An isoleucine on a strand of the target, an NlpC/P60 domain-containing protein from Gemmatimonadota, lay where both helices of a 64-residue minibinder met its surface. The binder's first helix ran along a largely nonpolar patch, while the second reached a lysine and a glutamate beside it.

Target sequence: MWGGTQDNGFDCSGLIQYAYGQHGIRLPRMSRDQAHAGAEVTPVADALRPGDILLFSARPGAGVTHVGLYVGELKFIHSSNRGVKLSRLDPADPEGAYWLDRWVGARRVIP

Starting binder: MSVTKAEIARAKKILATILAALKKMADSSDDDDDDEREQLIEAIKDLEEEIARLDRLEKEAEER

Backbone model:
């Protein structure tokens, strides 16, 4: 995991793996494998809990290509090659519409 | 199914771990990329606000 250290930043699934790993919840390194971790959560806003893993697909048929961590209030934290940020799942927000269009699943790994 | 106090507490711990990592990144960030550092600082502020919100929700669940 040479390029994925804290000093060099995190990719999307590395951030999730790191955070949960510090608390004894071991997750796979790759987003496509995290897509099967824990229990399935219906990908609708009302079903989400803080800590749920959000699963995104960049395009139809690509499988899960991006993940984020839901923090509540239609917000999630995630990392890309450009850095870590909080983004929204609110359709009234232009960025929120982008993520809602790509949202394909959610997983709950907190017992 | 309502969110329990225990579920909120565990989520807060996960988010606090991310917050600590972001703060370390901000303290050691390269001065050559001010835009990325500004985004990191904004993410820290936003995450602190969300953790504070969860802390309040936890206290409200406790008072019932």
């Amino acid at each position: 995991m040479w390029g994925g250290t804290q000093d060099n930043g995190f990719d999307c699934s590395g951030l999730i793996q790191y955070a949960y790993g510090q608390h004894g919840i071991r997750l796979p390194r790759m987003s496509r494998d995290q897509a099967h971790a824990g229990a399935e959560v219906t990908p609708v806003a009302d079903a989400l809990r803080p800590g749920d893993i959000l699963l995104f697909s960049a395009r139809p048929g690509a499988g899960v290509t991006h993940v984020g961590l839901y923090v509540g209030e239609l917000k999630f934290i995630h990392s890309s090659n450009r850095g870590v940020k909080l983004s929204r799942l609110d359709p009234a927000d232009p960025e929120g519409a982008y993520w809602l269009d790509r949202w394909v699943g959610a997983r709950r790994v907190i017992p | 199914m309502s969110v329990t106090k225990a579920e909120i507490a565990r989520a807060k711990k996960i988010l606090a771990t991310i917050l600590a990592a972001l703060k370390k990144m901000a303290d050691s960030s390269d001065d050559d990329d001010d835009d990325e550092r500004e985004q990191l600082i904004e993410a820290i502020k936003d995450l602190e606000e969300e953790i504070a919100r969860l802390d309040r929700l936890e206290k409200e669940a406790e008072e019932r």

All structures and outcomes described here were predicted by computation, and none was measured. Each trial altered the best design so far, called the reference, and its changes were kept only if the variant came out ahead.

## Trial 1: Positions 15 and 53

Leu15Tyr with Arg53Lys came out about level with the starting design in the prediction. Binder Leu15 had touched target Val71. The tyrosine also reached Pro50 and Leu69 and hydrogen-bonded to the target backbone at Gly51 and Tyr70. Binder Lys53 kept the salt bridge to target Glu73 but sat near the like charge of Lys75. A gain may have offset a penalty, though the pair could not establish that.

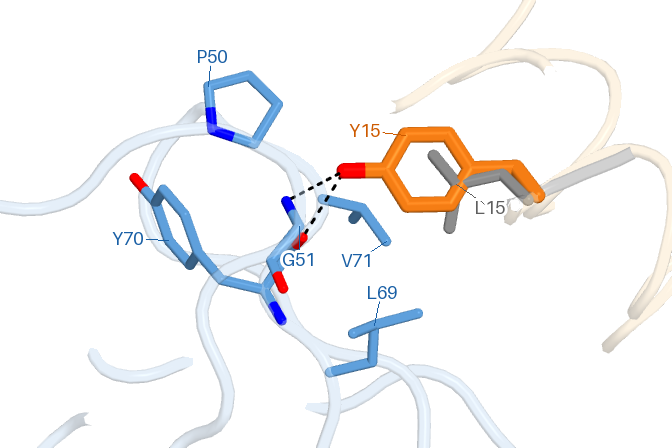
Leu15Tyr, with the old side chain gray, the new one orange, and target Pro50, Gly51, Leu69, Tyr70 and Val71 blue. The close-ups each come from a single predicted structure, whose polar contacts are dashed; some don't hold up in repeat predictions, and the text doesn't count them.

## Trial 2: Position 14

Ile14Asp fell far behind in the prediction. The isoleucine, on the first helix, had rested against target Tyr20, and the variant could not be placed reliably. The likely cause was the cost of stripping water from a carboxylate to set it against a nonpolar surface.

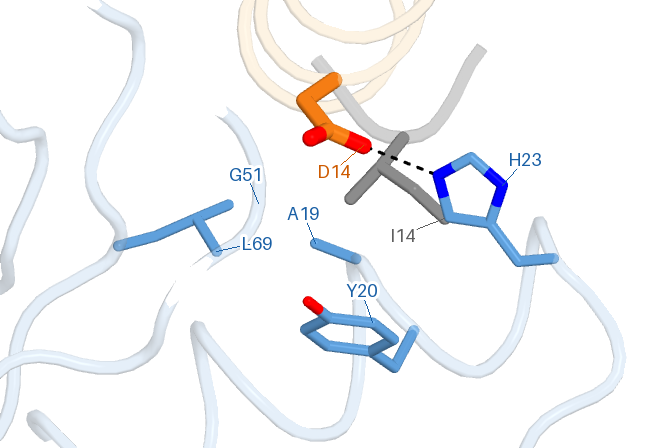
Ile14Asp among target Ala19, Tyr20, His23 and Leu69.

## Trial 3: Position 47

Leu47Ser made little difference to the prediction. From the second helix, the leucine had packed against target Ile77, which the serine only grazed. That particular packing therefore seemed dispensable.

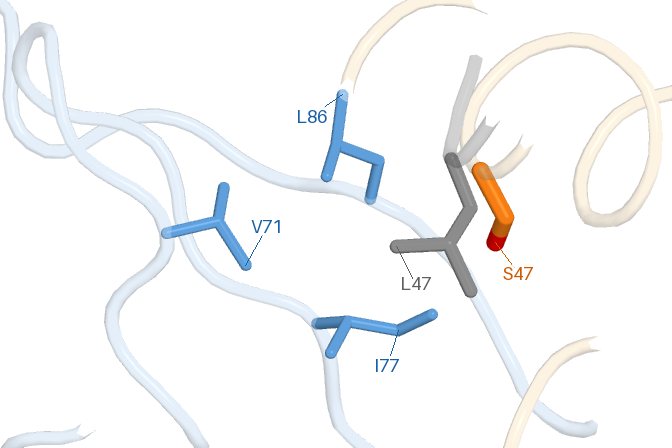
Leu47Ser with target Val71, Ile77 and Leu86.

## Trial 4: Positions 14 and 17

Together, Ile14Tyr and Thr17Ala finished roughly even with the reference. The tyrosine kept the contact with target Tyr20 and spread over Ala19, His23, Gly51 and Leu69. The alanine gave up the threonine's hydrogen bond to target His23, still touched Gln22, and formed a backbone hydrogen bond to Tyr18. There was evidently room for a ring at binder position 14, although either change could have masked the other's effect.

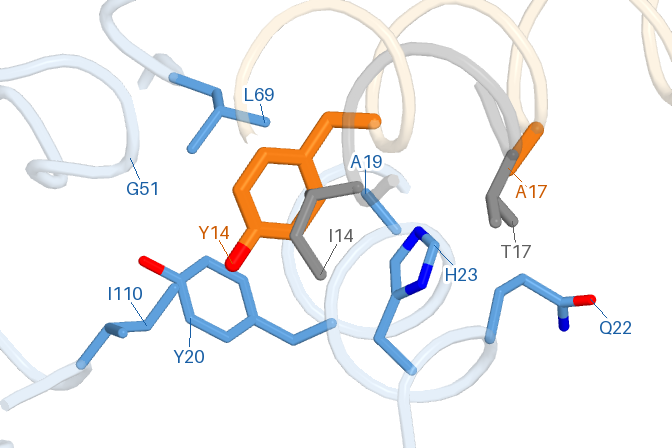
Ile14Tyr and Thr17Ala beside target Ala19, Tyr20, Gln22, His23 and Leu69.

## Trial 5: Positions 15 and 18

Leu15Trp combined with Ile18Val came out far behind. Binder Leu15 had lain against target Val71, and binder Ile18 against the target's Leu15, Ala19 and Ile77. The variant had no dependable docked position. The indole may have been too bulky, or the shorter valine may have underfilled the middle of the interface, but neither could be blamed alone.

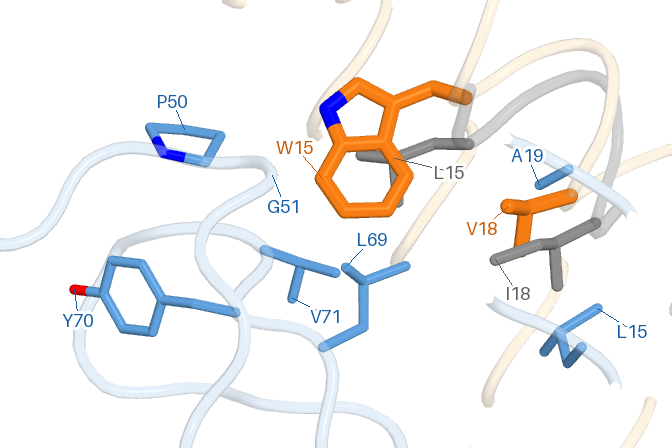
Leu15Trp and Ile18Val with the target's Leu15, Ala19, Pro50, Leu69 and Val71.

## Trial 6: Position 47

With Leu47Thr, the design dropped far behind in the prediction. Threonine only brushed target Ile77, where leucine had packed, but serine had done the same without penalty, so the contacts did not explain the loss. Possibly threonine's branched beta carbon suited this stretch of helix poorly.

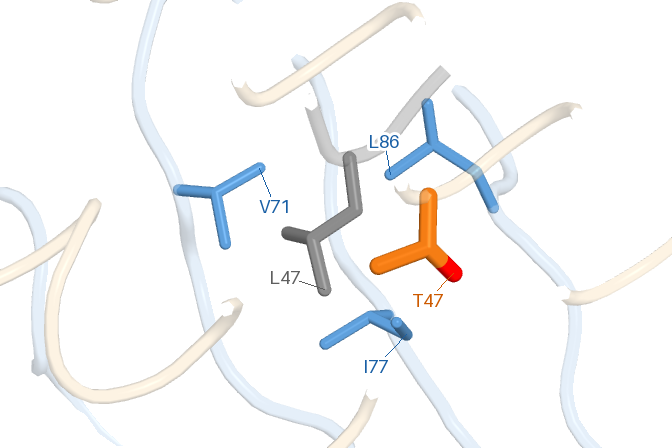
Leu47Thr near target Val71, Ile77 and Leu86.

## Trial 7: Positions 1 and 45

Met1Ser and Lys45Gly came out ahead in the prediction, and both entered the reference. Neither original residue had held a steady contact with the target. At the binder's amino terminus, Ser1 now made a backbone hydrogen bond to target Arg49, while Gly45 in the second helix made no lasting contact. Glycine usually destabilizes a helix, so the terminal bond was the easier explanation, but the changes were never separated.

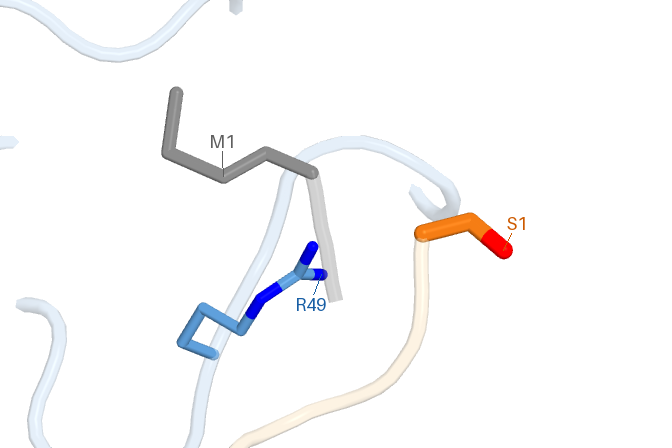
Met1Ser beside target Arg49.

## Trial 8: Position 25

Met25Leu left the prediction essentially unchanged. The methionine, late in the first helix, had reached target Phe10, and the shorter leucine lost that contact. This edge of the interface apparently contributed little.

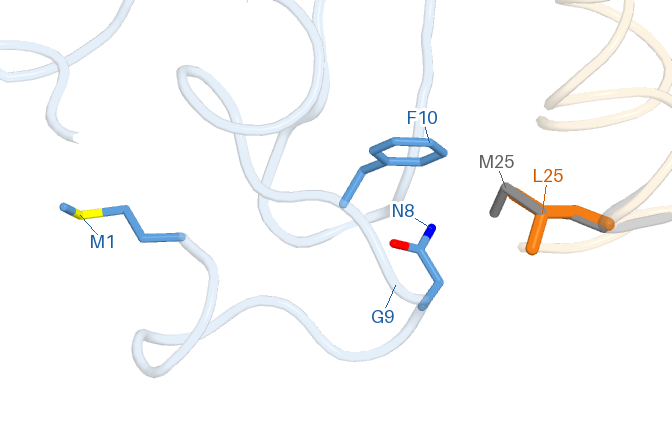
Met25Leu with target Asn8, Gly9 and Phe10.

## Trial 9: Position 47

Leu47Tyr put the design far behind the reference. Where leucine had sat on target Ile77, tyrosine yielded no trustworthy arrangement of the complex. Given that serine was tolerated, crowding by the large ring seemed a likelier cause than the loss of leucine's packing.

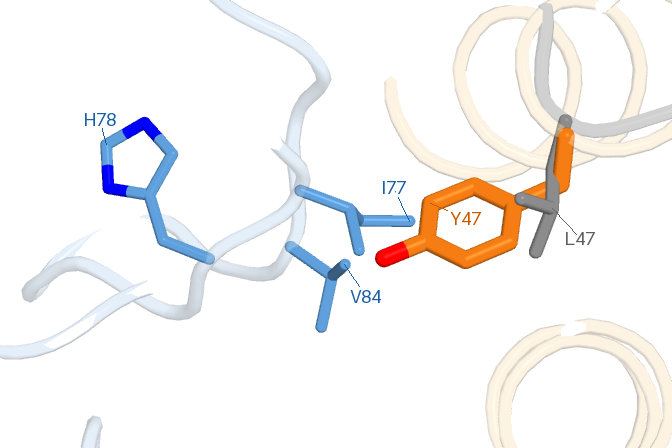
Leu47Tyr, laid onto the earlier design's pose, with target Ile77, His78 and Val84.

## Trial 10: Position 10

Arg10Leu moved ahead in the prediction and was carried forward. The arginine, on the first helix, had leaned on target Ile110 and hydrogen-bonded to the backbone of Pro111. Leucine kept only the Ile110 contact, and binder Glu7 now touched that residue too. A compact nonpolar side chain probably matched the isoleucine better than a flexible, charged one, enough to outweigh the lost bond.

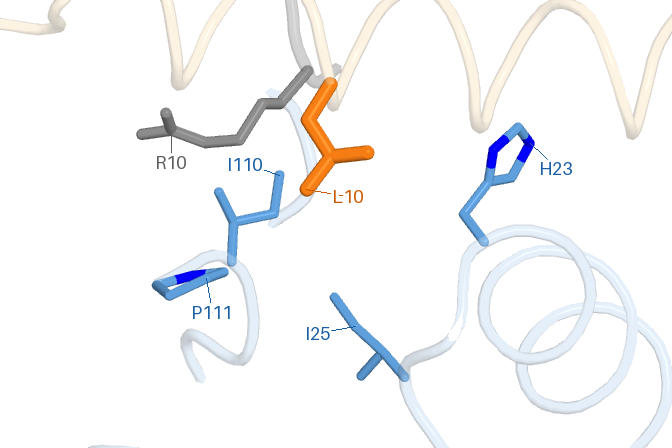
Arg10Leu among target His23, Ile25, Ile110 and Pro111.

## Trial 11: Position 14

Ile14Leu came out behind the new reference. Both isomers touched target Ala19 and Tyr20, but leucine exchanged His23 for Leu69. Along the same helix, binder Ala11 left target Pro50, while binder Ala21 met target Phe10 and Tyr18. Moving the side chain's branch point appeared to reseat the helix less favorably.

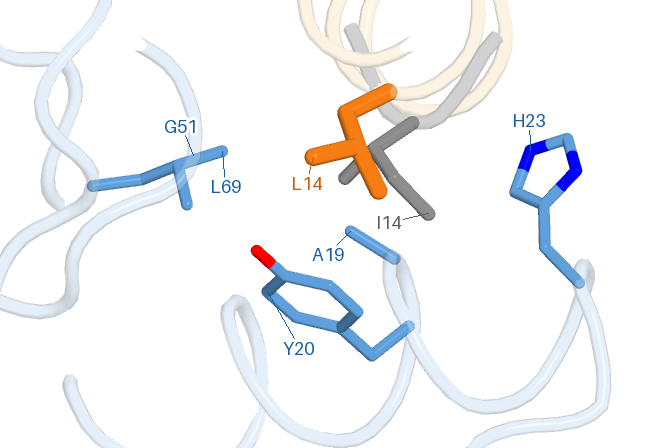
Ile14Leu with target Ala19, Tyr20, His23 and Leu69.

## Trial 12: Position 7

The prediction placed Glu7Ile behind. Near the start of the first helix, the glutamate had formed a salt bridge with target Arg49 and touched Ile110. Isoleucine merely rested against Arg49, suggesting that nonpolar contact was a poor substitute for charge pairing here.

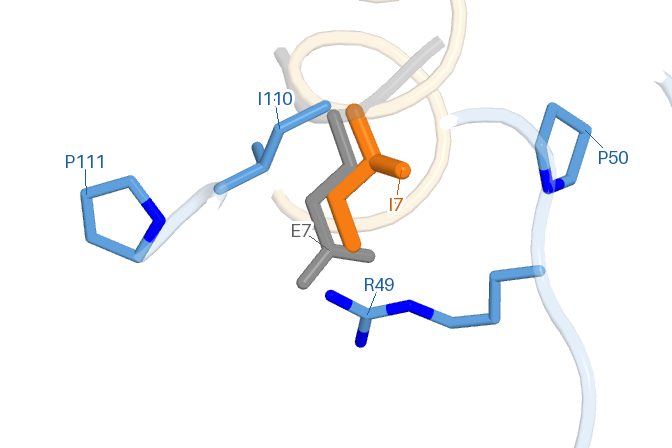
Glu7Ile near target Arg49, Pro50 and Ile110.

## Trial 13: Positions 46 and 53

Asp46Glu plus Arg53Asp ended about level with the reference. Either acid at binder position 46 touched target Leu86. Binder Arg53 had hydrogen-bonded to the backbone of target Val71, lain against Gly72 and paired with Glu73, whereas the aspartate just put a like charge near Glu73. The contacts did not account for so mild a result, though solvent exposure may have softened the charge reversal.

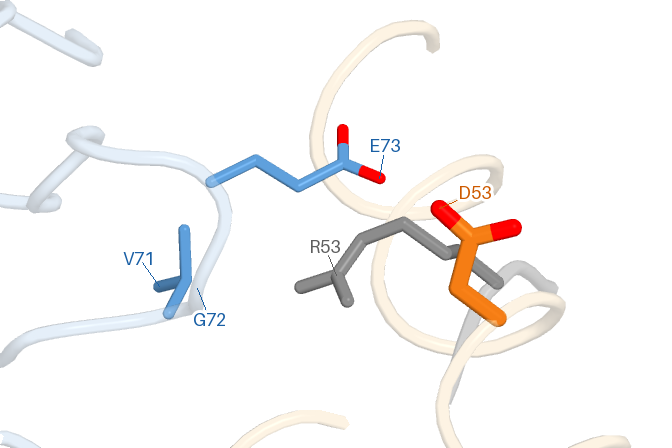
Arg53Asp beside target Val71, Gly72 and Glu73.

## Trial 14: Position 43

Ala43Trp landed far behind in the prediction. The alanine, on the second helix, had skimmed target Val84, Lys85 and Leu86. Tryptophan pressed against the latter two, but binder Gln39 lost its contacts with target Arg82 and Lys85, and binder Asp46 traded target Leu86 for a salt bridge to Arg88. Despite its new contacts, the ring probably acted as a wedge between helix and strand.

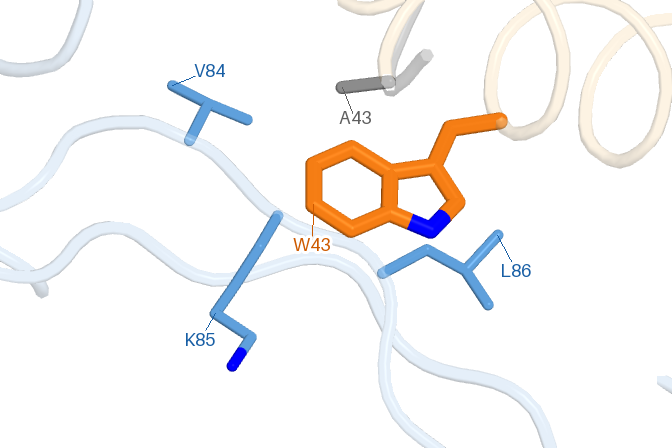
Ala43Trp with target Val84, Lys85 and Leu86.

## Trial 15: Position 3

Val3Glu came out neither ahead nor behind. In the binder's amino-terminal loop, both side chains lay against target Arg49. The glutamate formed no salt bridge, so bringing opposite charges close had not been enough to pair them.

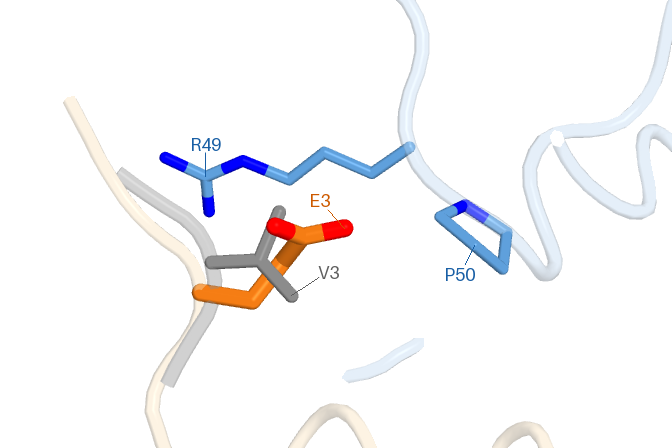
Val3Glu next to target Arg49 and Pro50.

## Trial 16: Position 36

Glu36Lys roughly tied with the reference. Neither residue at this second-helix position engaged the target steadily, which presumably explained the indifference to charge.

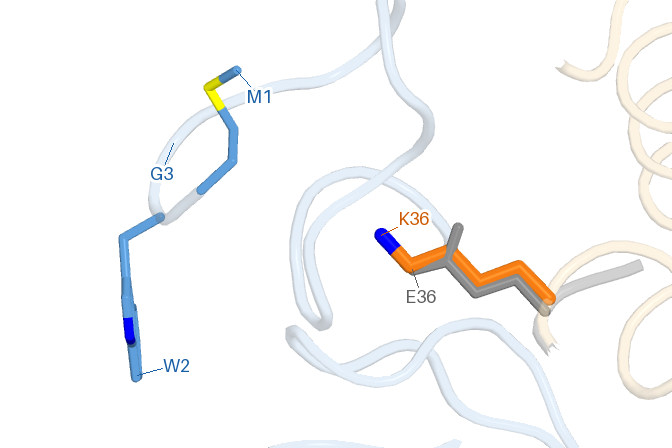
Glu36Lys with target Met1, Trp2 and Gly3.

## Trial 17: Position 17

Thr17Ile finished behind in the prediction. Isoleucine preserved the packing against target Tyr18 and Gln22 but had no hydroxyl to bond with His23, and binder Ala11 lost touch with target Pro50. Alanine had also lacked that bond, without net harm when paired with Ile14Tyr, so the added bulk may have mattered as much as the missing hydroxyl.

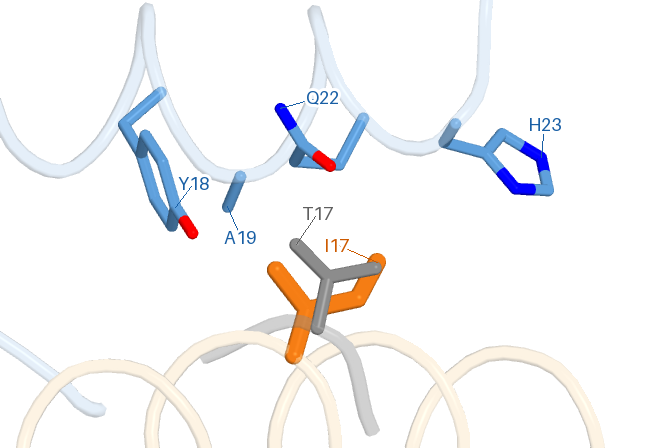
Thr17Ile among target Tyr18, Ala19, Gln22 and His23.

## Trial 18: Position 15

Leu15Val came out ahead in the prediction and became the reference. The leucine had touched target Val71, whereas valine met Ile77. On the second helix, binder Glu50 gained packing against target Lys75 and Leu86, although binder Arg53 now sat near the like charge of Lys75. The smaller side chain may have let both helices settle better, consistent with the lack of gain from the earlier pairs containing tyrosine or tryptophan here.

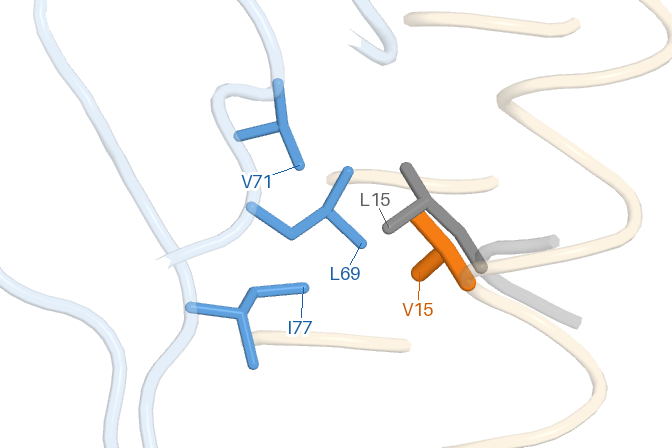
Leu15Val with target Leu69, Val71 and Ile77.

## Trial 19: Position 46

Made alone, Asp46Glu fell behind. Glutamate touched target Leu86 as aspartate had, but binder Val15 lost target Ile77 and binder Glu50 lost Leu86. The extra methylene seemed to disturb the fit that came with Val15. That might explain why it showed no cost in trial 13, although Arg53Asp had accompanied it there.

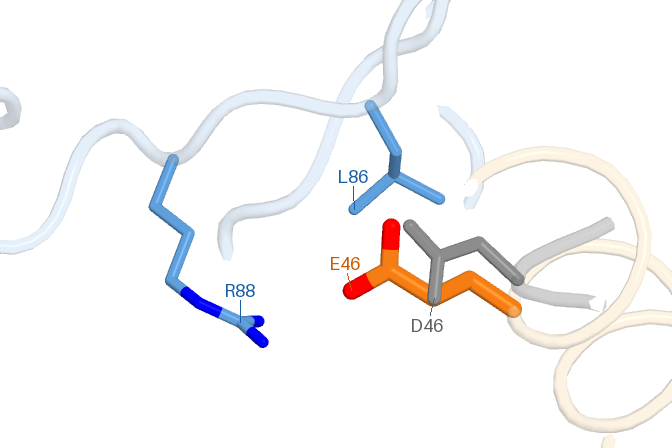
Asp46Glu beside target Leu86 and Arg88.

## The final design and the target's preferences

The best design came from trial 18 and carried Met1Ser, Arg10Leu, Leu15Val and Lys45Gly. It stood far ahead of the start in the prediction, with a confidently modelled interface.

Final binder: SSVTKAEIALAKKIVATILAALKKMADSSDDDDDDEREQLIEAIGDLEEEIARLDRLEKEAEER

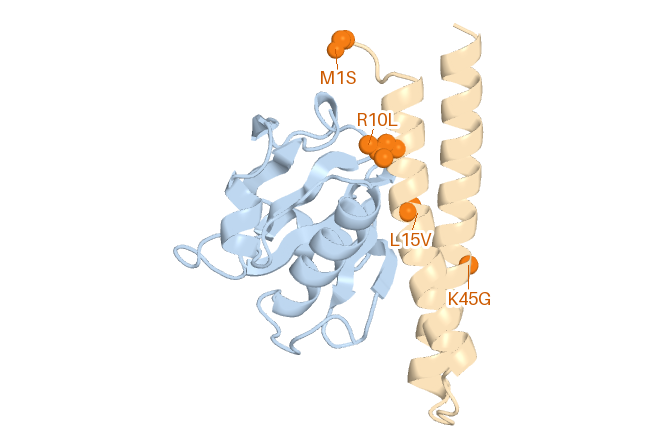
The final complex, with the target pale blue, the binder pale orange and the side chains that differ from the start as orange spheres.

The predictions favored a first helix with closely sized nonpolar side chains: Leu10 on target His23 and Ile110, Ile14 on target Ala19 and Tyr20, and Val15 and Ile18 on target Ile77. Binder Leu22, never varied, extended this face to target Val84. Polar residues were preferred where they had partners, with Glu7 pairing with target Arg49 and the small Thr17 bonding to target His23. The backbone of binder Ser1 also reached Arg49.

On the second helix, the predictions favored a small residue at 43, aspartate over glutamate at 46, and leucine or serine at 47. Binder Glu50 paired with target Lys75 but went untested, while binder positions 3, 25, 36 and 53 tolerated the substitutions tried. The changes to avoid were aspartate or even leucine at 14, isoleucine at 7 or 17, threonine at 47, large rings at 43 or 47, and Trp15 combined with Val18. Overall, a side chain's fit appeared to matter more than how much of the target it touched.